Client: The target is SoxY, a thiosulfate oxidation carrier protein from Methylocaldum, possibly just one domain of it.

Target sequence: MAQSRRMFVRMLAMLPALVALWAPKFGKAVPRSRQRTEDSFGALLAETLAGASWIETDRIVLDVPDLAENGAIVPISVESRLPNTSRLLIFVEKNPKPLAARIHFPPGTDGFVSLRLKMNETSPILVIAESEGQFFGTQRIVRVMIGGCG

Starting binder, a 72-residue minibinder: MPADAPREVEFERTPDFVRVTIFFPDGSSLEVEIFVPNYYPVVAVRVRLRDGGETEYEFDDDEFVRYARRRR

Modelled complex:
Amino acid sequence: MAQSRRMFVRMLAMLPALVALWAPKFGKAVPRSRQRTEDSFGALLAETLAGASWIETDRIVLDVPDLAENGAIVPISVESRLPNTSRLLIFVEKNPKPLAARIHFPPGTDGFVSLRLKMNETSPILVIAESEGQFFGTQRIVRVMIGGCG
Amino acid sequence: MPADAPREVEFERTPDFVRVTIFFPDGSSLEVEIFVPNYYPVVAVRVRLRDGGETEYEFDDDEFVRYARRRR
């Protein structure tokens, strides 16, 4: 039990290079790659969040197909189970404009939206939810087959 | 009109995005922006209302709102 999990908050915030073969993972979803493409998405993500970090969570239900047969109309449903969700940001990393959708929720509404997006190619979809001033996220890879021509 | 129905739904289409704004009787609003070129011309958005019901809006090429029914 006491493995690195229960104390991640402290260890992770301080000195992550510990336990387990390797593996400080969540809480650091922003890519740090020197690759121009990864730098470009990482920069957009950082700019969109005004430099704030985000925490990976299982409290966001991201319902997307594993394989989209028609990339022009990919169904996406998002439900945030985080308290007082005020915004959702939906990124399709490999699209020409990766910030695909932005939703603002007024107080008293559930953080749920369902919509359809165009995906030019196989891509991670990252959803960021803002809850009480903090950012949380989850992501899934959606493969695009037929109709993925862009 | 149902008591929990939005007072007004506004649809805005620009070269950079589409925006659906759903206004509630208390003056608050829910906004959905979808940025070009991440959508096909027909826009379908489903959201959950404050009473737990869901409503769906669909905008075609002529920007007409098609009916959405409360579900629940």
């Amino acid at each position: 039990m006491a493995q690195s999990r229960r104390m991640f908050v402290r260890m992770l915030a301080m000195l992550p290079a510990l336990v387990a073969l390797w593996a400080p993972k969540f809480g650091k979803a922003v890519p740090r790659s020197r690759q121009r493409t990864e730098d470009s998405f990482g920069a957009l993500l950082a700019e969109t969040l005004a430099g704030a970090s985000w925490i990976e969570t299982d409290r966001i239900v991201l319902d997307v197909p594993d394989l989209a047969e028609n990339g022009a109309i990919v169904p996406i449903s998002v439900e945030s189970r985080l308290p007082n969700t005020s915004r959702l940001l939906i990124f399709v990393e490999k699209n020409p404009k990766p910030l695909a959708a932005r939703i603002h929720f007024p107080p008293g509404t559930d953080g749920f939206v369902s919509l359809r997006l165009k995906m030019n190619e196989t891509s991670p979809i990252l959803v960021i939810a803002e809850s009480e001033g903090q950012f949380f996220g989850t992501q899934r890879i959606v493969r695009v087959m037929i109709g993925g021509c862009g | 009109m149902p008591a929990d129905a939005p007072r007004e739904v506004e649809f805005e289409r620009t070269p950079d995005f589409v925006r659906v704004t759903i206004f509630f009787p208390d003056g608050s609003s829910l906004e959905v922006e979808i940025f070009v070129p991440n959508y096909y011309p027909v826009v379908a958005v489903r959201v959950r209302l404050r009473d737990g019901g869901e409503t769906e809006y669909e905008f075609d090429d002529d920007e007409f709102v098609r009916y959405a029914r409360r579900r629940r």

What is the site like?

Consultant: It centers on two target strands, A100 to F105 and F112 to L117, with neighboring loops. The binder's third strand pairs with the first through backbone hydrogen bonds, and its fourth meets the second at S114. All structures and binding outcomes here are computed, not measured.

Client: Each trial edits the parent sequence, meaning the best binder so far. Quick check on S29T with G52P: predicted gain, loss, or wash?

Consultant: A large loss. Binder position 29 only grazes target H104 and P106 either way, and 52 has no lasting contact, so the interface doesn't explain it. Proline may strain the fifth strand where glycine allowed flexibility.

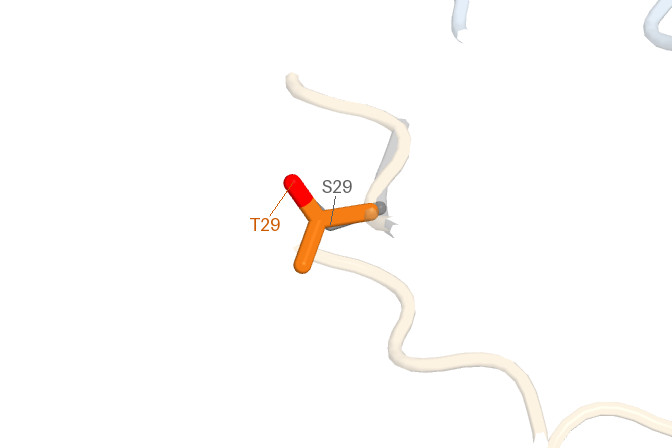
S29T, with no target residue near enough to draw; close-ups show old side chains in gray, new ones in orange and target residues in blue. Dashes in these pictures mark polar contacts in a single prediction; the text counts only contacts that most of the models share.

Client: After Y40P and E54D, is the binder predicted to attach better?

Consultant: Yes, it attaches better, and both edits enter the parent sequence. In the binder's loop, Y40 only brushes target A72 and I73, whereas P40 rests against target R116 and L117. Position 54 stays marginal to target F112. A compact ring that stiffens the loop is the likelier cause, though neither edit is tested alone.

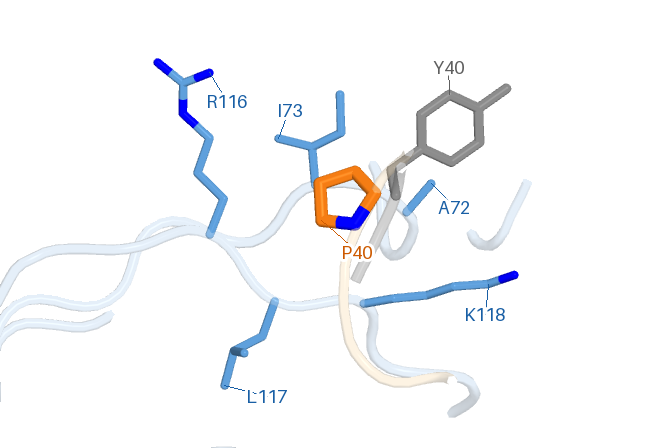
Y40P beside target A72, I73, R116, L117 and K118.

Client: Is the predicted binding worse after P40I and R46K?

Consultant: Yes, it binds worse. Binder I40 touches target I73 and R116 but gives up L117. On the fourth strand, K46 keeps arginine's contacts with target F112 and S114, including the backbone bond. That points tentatively to the loss of proline.

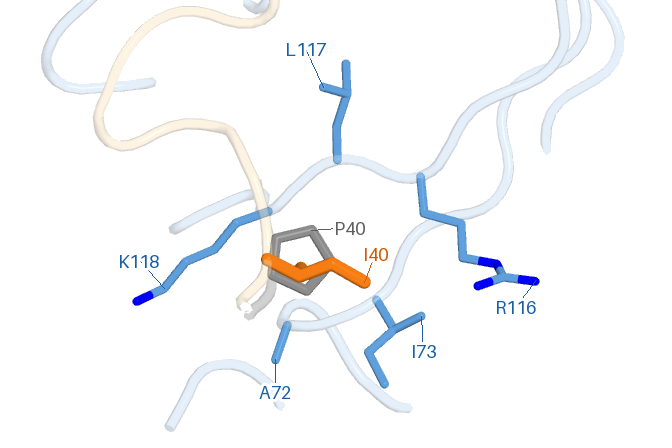
P40I beside target I73, R116 and L117.

Client: Would a variant with L30Q and A44S be expected to lose grip?

Consultant: No, its grip stays about the same. On the third strand, Q30 keeps target F105, trades P106 for I103 and hydrogen-bonds to the F112 backbone. Binder 44 remains peripheral. Binder R46 gains a hydrogen bond to target S114, while binder F24 and R50 leave target T109, so the changes may cancel.

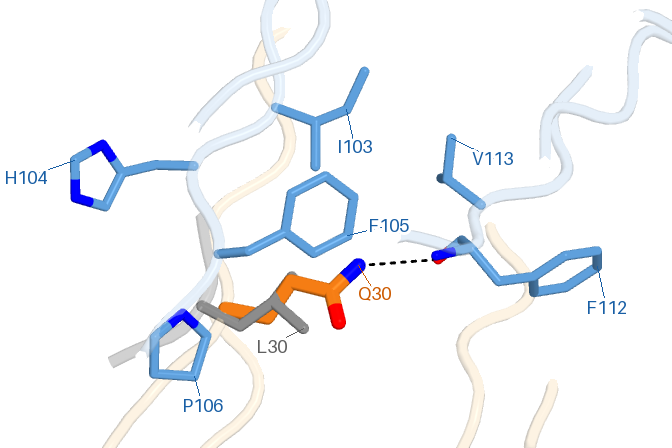
L30Q among target I103, F105, P106 and F112.

Client: Which direction does predicted affinity move with P6I and P41R?

Consultant: It stays roughly put. Neither loop position holds the target before or after. Binder A44 settles against target R116 and binder E58 forms a salt bridge with it, without evident benefit.

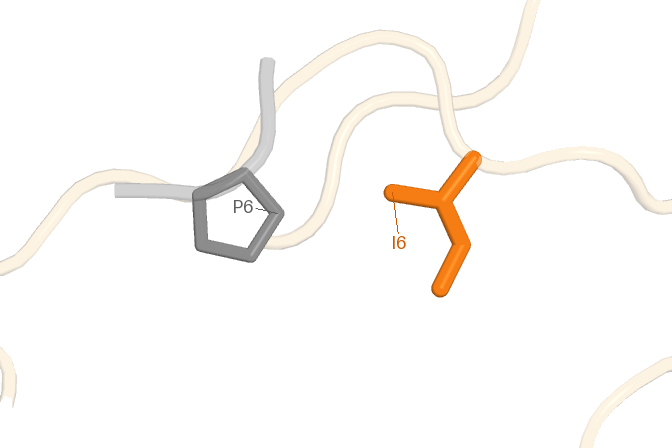
P6I, with the old binder overlaid on the new pose and no target residue near enough to draw.

Client: F24H with Y39K: gain, loss, or wash in the predictions?

Consultant: A loss. From the second strand, F24 lies against target P106 and T109; the smaller, more polar histidine hardly reaches them. K39 loses tyrosine's faint contact with target R116 and K118, whose positive charges may repel it. Target L115, L117 and T109 also lose contact with binder I34, P40 and R50, respectively.

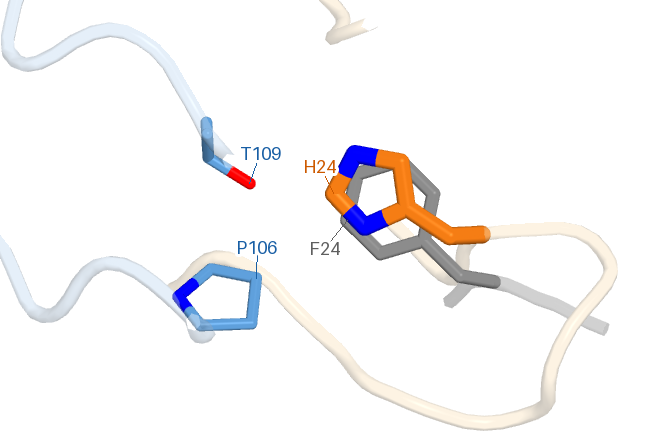
F24H beside target P106 and T109.

Client: Do R46Y and V47L make the modelled binder attach better?

Consultant: No, it attaches less well. Y46 keeps the backbone bond and contact with target S114 but loses F112. Its neighbor L47 presses on target V113, which valine only skims, and binder F24 leaves target T109. The bulkier pair may sit awkwardly along this strand.

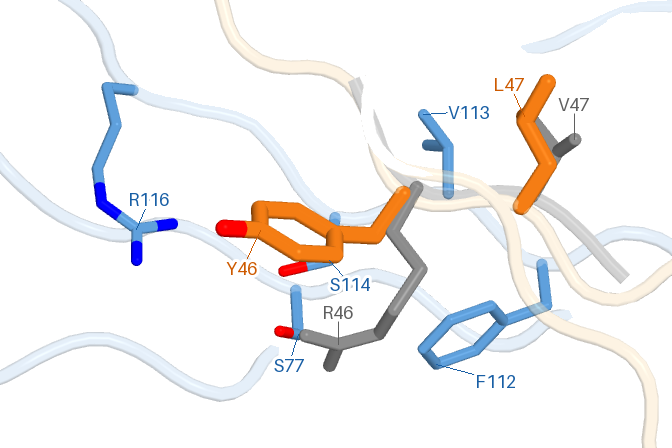
R46Y and V47L near target F112, V113 and S114.

Client: Is the binder predicted to be worse than the parent sequence after E33N and F35K?

Consultant: Yes, it binds worse. Both third-strand positions keep their backbone bonds, but neutral N33 loses the salt bridge to target R102. F35 covers target K97, L99, A101 and R102, while K35 retains only K97 of these. Binder I34 also leaves target L115. Backbone pairing apparently needs support from complementary charge, nonpolar cover or both.

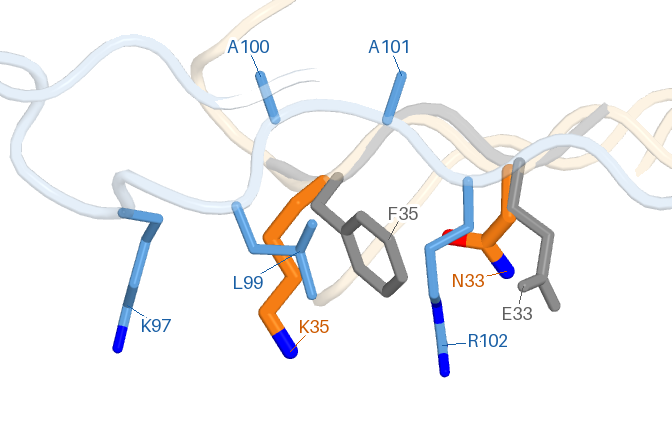
F35K and E33N facing target K97, L99, A100, A101 and R102.

Client: Would E33W with Y39W loosen the predicted grip?

Consultant: Yes, it would loosen. W33 lies against target R102 and keeps the backbone bond, but the salt bridge goes. W39 merely brushes target K118. Binder E31 gains contact with target H104, but binder I34 and P40 leave target L115 and L117, and binder R48 loses its bridge to target E79. An aromatic ring may be a poor substitute for the charge pair.

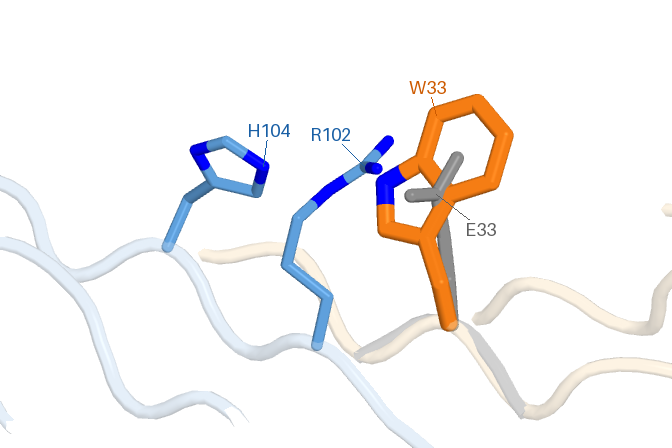
E33W beside target R102 and H104.

Client: Where does computed affinity go with A44P and V47W?

Consultant: Sharply downward. Both fourth-strand positions lose their light contacts, 44 with target S114 to R116 and 47 with F112 and V113. Binder I34, R46 and R50 lose contacts too. Proline lacks the backbone NH for strand pairing and tryptophan is far larger than valine, so either could distort the sheet.

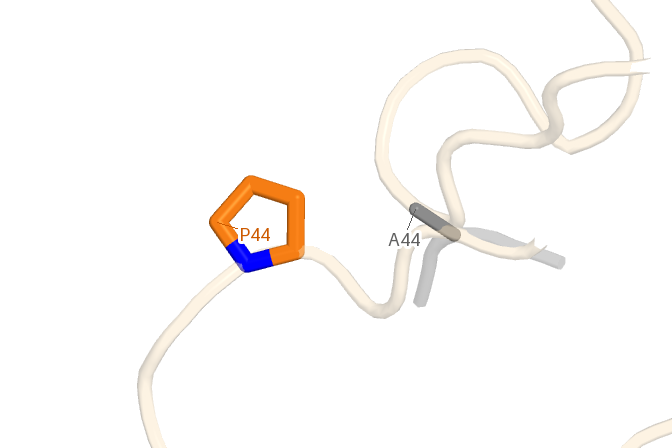
A44P, with the old binder overlaid on the new pose and no target residue near enough to draw.

Client: Quick check on L30P with Y39L: predicted gain, loss, or wash?

Consultant: A loss. P30 keeps target P106 but swaps F105 for T109, and L39 only skims target K118. Binder P37 and P41 gain contacts, while binder F24, I34 and F35 lose target P106, L115 and A101, respectively. Proline plausibly disturbs the third strand's pairing.

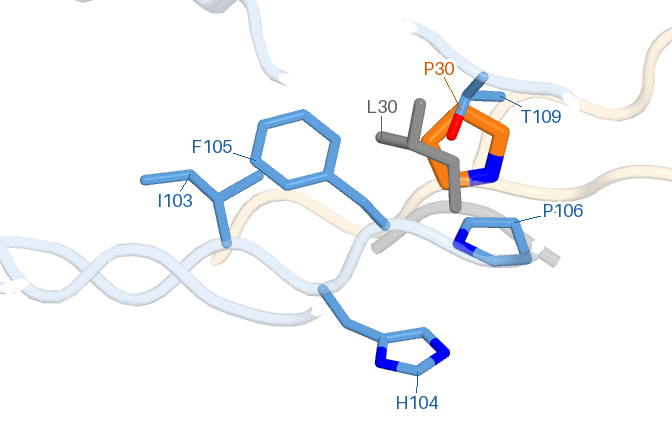
L30P near target F105, P106 and T109.

Client: With V36G and V45H, is attachment expected to improve?

Consultant: No, it attaches far less well. G36, in the loop, loses valine's slight contact with target K97. H45, on the fourth strand, stays at the margin near target S114. Binder I34 shifts from target L115 to L117, which binder P40 leaves. The valines have so little contact that I suspect they support the binder's own shape.

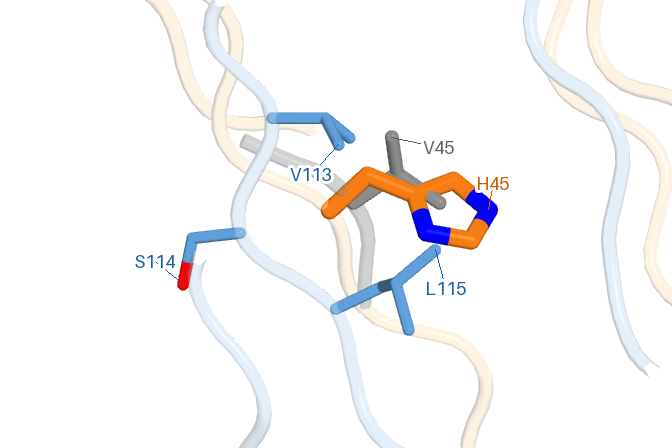
V45H near target V113, S114 and L115.

Client: Does the binder come out worse in the predictions after L30P and A44G?

Consultant: Yes, it binds far worse. P30 again loses target F105, and G44 loses alanine's light contact. Binder F24, R46 and R50 lose contacts with target T109, S114 and P107, respectively. The drop exceeds that in the other L30P trial, perhaps because glycine also destabilizes a strand, but the partner edits differ.

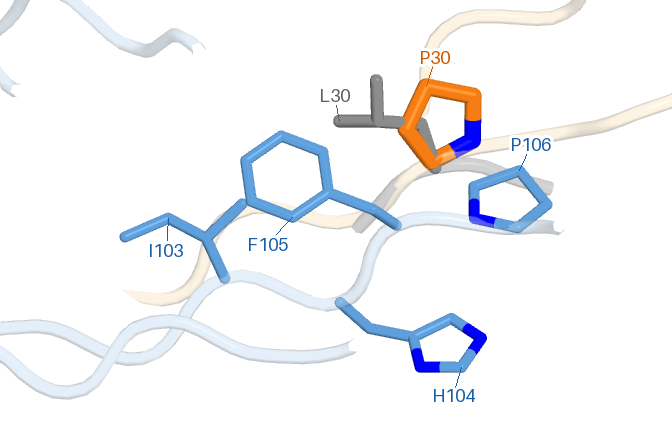
L30P beside target I103, H104, F105 and P106.

Client: Would the modelled binder lose grip with S28D and A44I?

Consultant: No, its grip stays about the same. Binder 28 touches target P106 as either residue, and I44 reaches target R116 more fully than alanine. Position 44 seems to accept serine or isoleucine, while both large losses involve residues ill suited to strands.

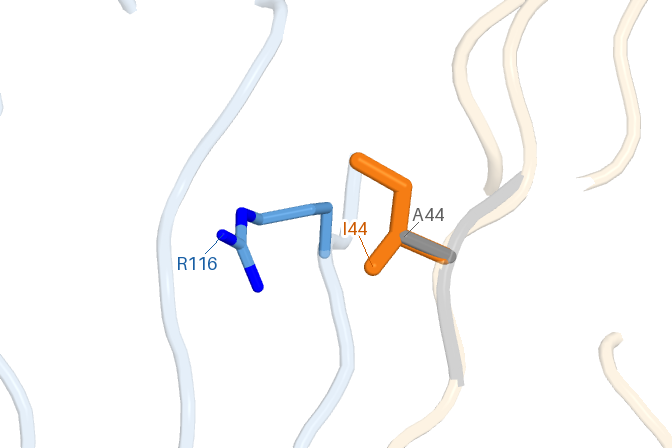
A44I beside target R116.

Client: Which way does predicted affinity move with Y39E and V45Q?

Consultant: Steeply downward. E39 only grazes target K118, despite the opposite charge. Q45 hydrogen-bonds to the target R116 backbone, but the binder shifts position. Although binder P37 gains target K118, binder F24, F35 and N38 lose their links to target T109, K97 and N95, respectively. The new bond may come at the expense of the wider fit.

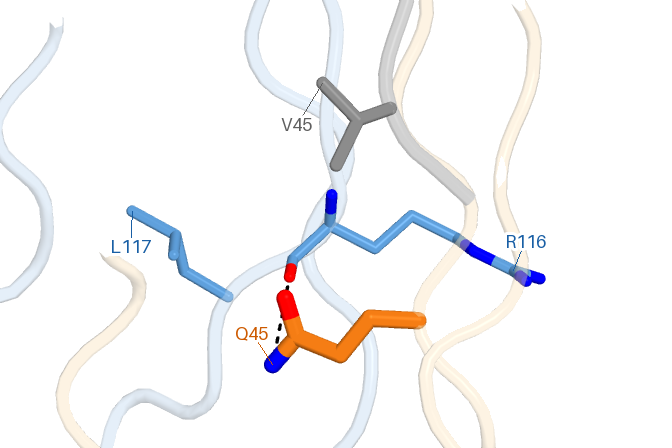
V45Q near target R116 and L117, with the old binder overlaid on the new pose.

Client: P40S with V45I: computed gain, loss, or wash?

Consultant: A loss. Binder S40 keeps target R116 but, like isoleucine there, loses L117. I45 hardly meets target S114, and binder I34 leaves target L115. This again suggests proline suits the loop, although V45I may contribute.

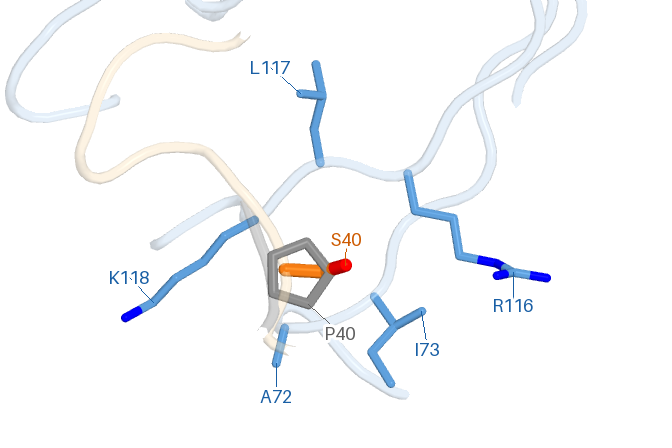
P40S beside target I73, R116 and L117.

Client: After I34L and F64L, does the binder attach better in the model?

Consultant: Yes, it attaches better, and both edits join the parent sequence. Third-strand L34 meets target L115 just as isoleucine does, and 64, on the sixth strand, has no lasting target contact. Binder N38 gains a hydrogen bond to the target L99 backbone, and binder P37 replaces F35 against target K97. A subtle resettling may be responsible, but neither edit can claim it alone.

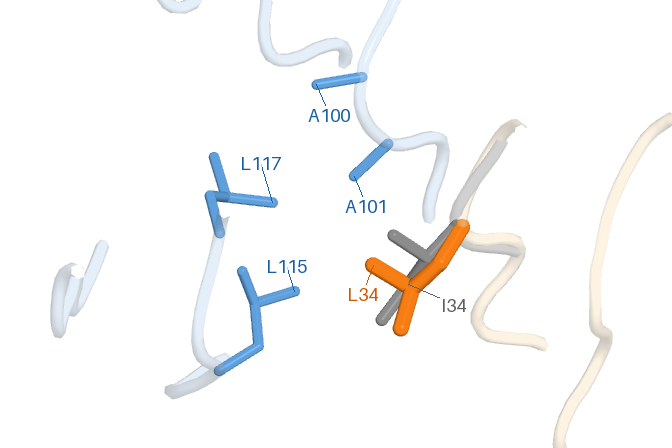
I34L near target A100, A101, L115 and L117.

Client: Is predicted binding worse after L34I and R50Y?

Consultant: No, it binds about the same. I34 still touches target L115. In the loop, Y50 keeps arginine's hydrogen bond to the target P107 backbone and its contacts with G108 and T109. Binder N38 loses its bond to target L99, and binder P40 leaves target I73. Leucine at 34 thus looks dispensable, unless Y50 compensates.

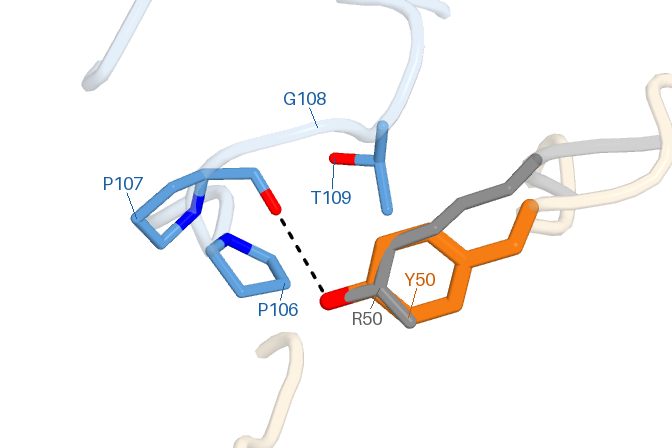
R50Y beside target P107, G108 and T109, with the old binder overlaid on the new pose.

Client: Would E31V and R46H be expected to cost grip?

Consultant: No, its grip stays about the same. V31 keeps the backbone bond to target H104 and adds side-chain contact, while H46 preserves arginine's contacts with target F112 and S114. Binder L34 gains target A101, and binder R50 leaves target G108 and T109. Neither edited position seems to depend on its charge.

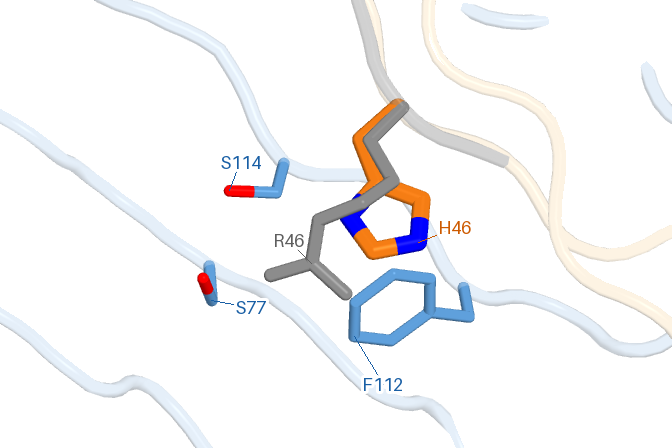
R46H near target S77, F112 and S114.

Client: Which design is best overall?

Consultant: The one carrying I34L, Y40P, E54D and F64L. It is predicted to bind far better than the start, with a confidently modelled interface.

Final sequence: MPADAPREVEFERTPDFVRVTIFFPDGSSLEVELFVPNYPPVVAVRVRLRDGGDTEYEFDDDELVRYARRRR

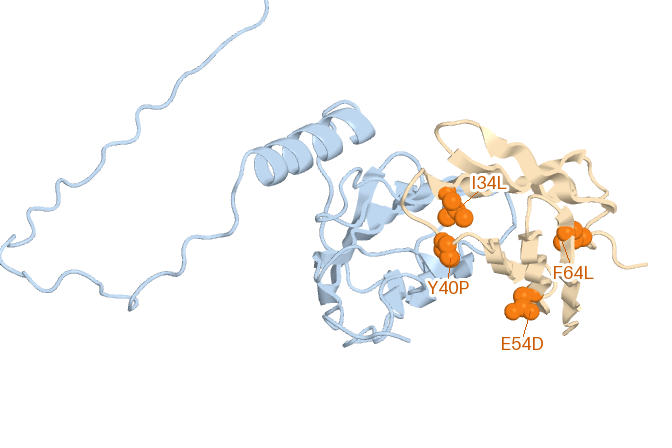
The final complex, with the target in pale blue, the binder in pale orange and side chains that differ from the start as orange spheres.

Client: What does this target want from a binder?

Consultant: The predictions favor intact backbone pairing, from binder 31, 33 and 35 to target H104, R102 and A100, and from binder 46 to target S114. On that framework they favor an acid at 33 facing target R102, phenylalanine at 35 over target L99 and A101, and leucine or isoleucine at 34 against target L115. Binder F24 and L30 cover the patch around target P106, though glutamine is tolerated at 30.

In the loop, they favor proline at 40 against target R116 and L117. Binder N38 hydrogen-bonds to the target's N95 to L99 stretch, and binder R48 pairs with target E79 and D110, but neither is tested by an edit. Binder 31, 46 and 50 allow some variation.

Because the edits come in pairs, the cautions are inferences. The predictions disfavor proline in the strands, glycine at 36 or 44, larger residues at 45 and 47, and losing the charge at 33. Every trial replacing binder Y39 also fares worse, despite its slight contact, so it is best kept.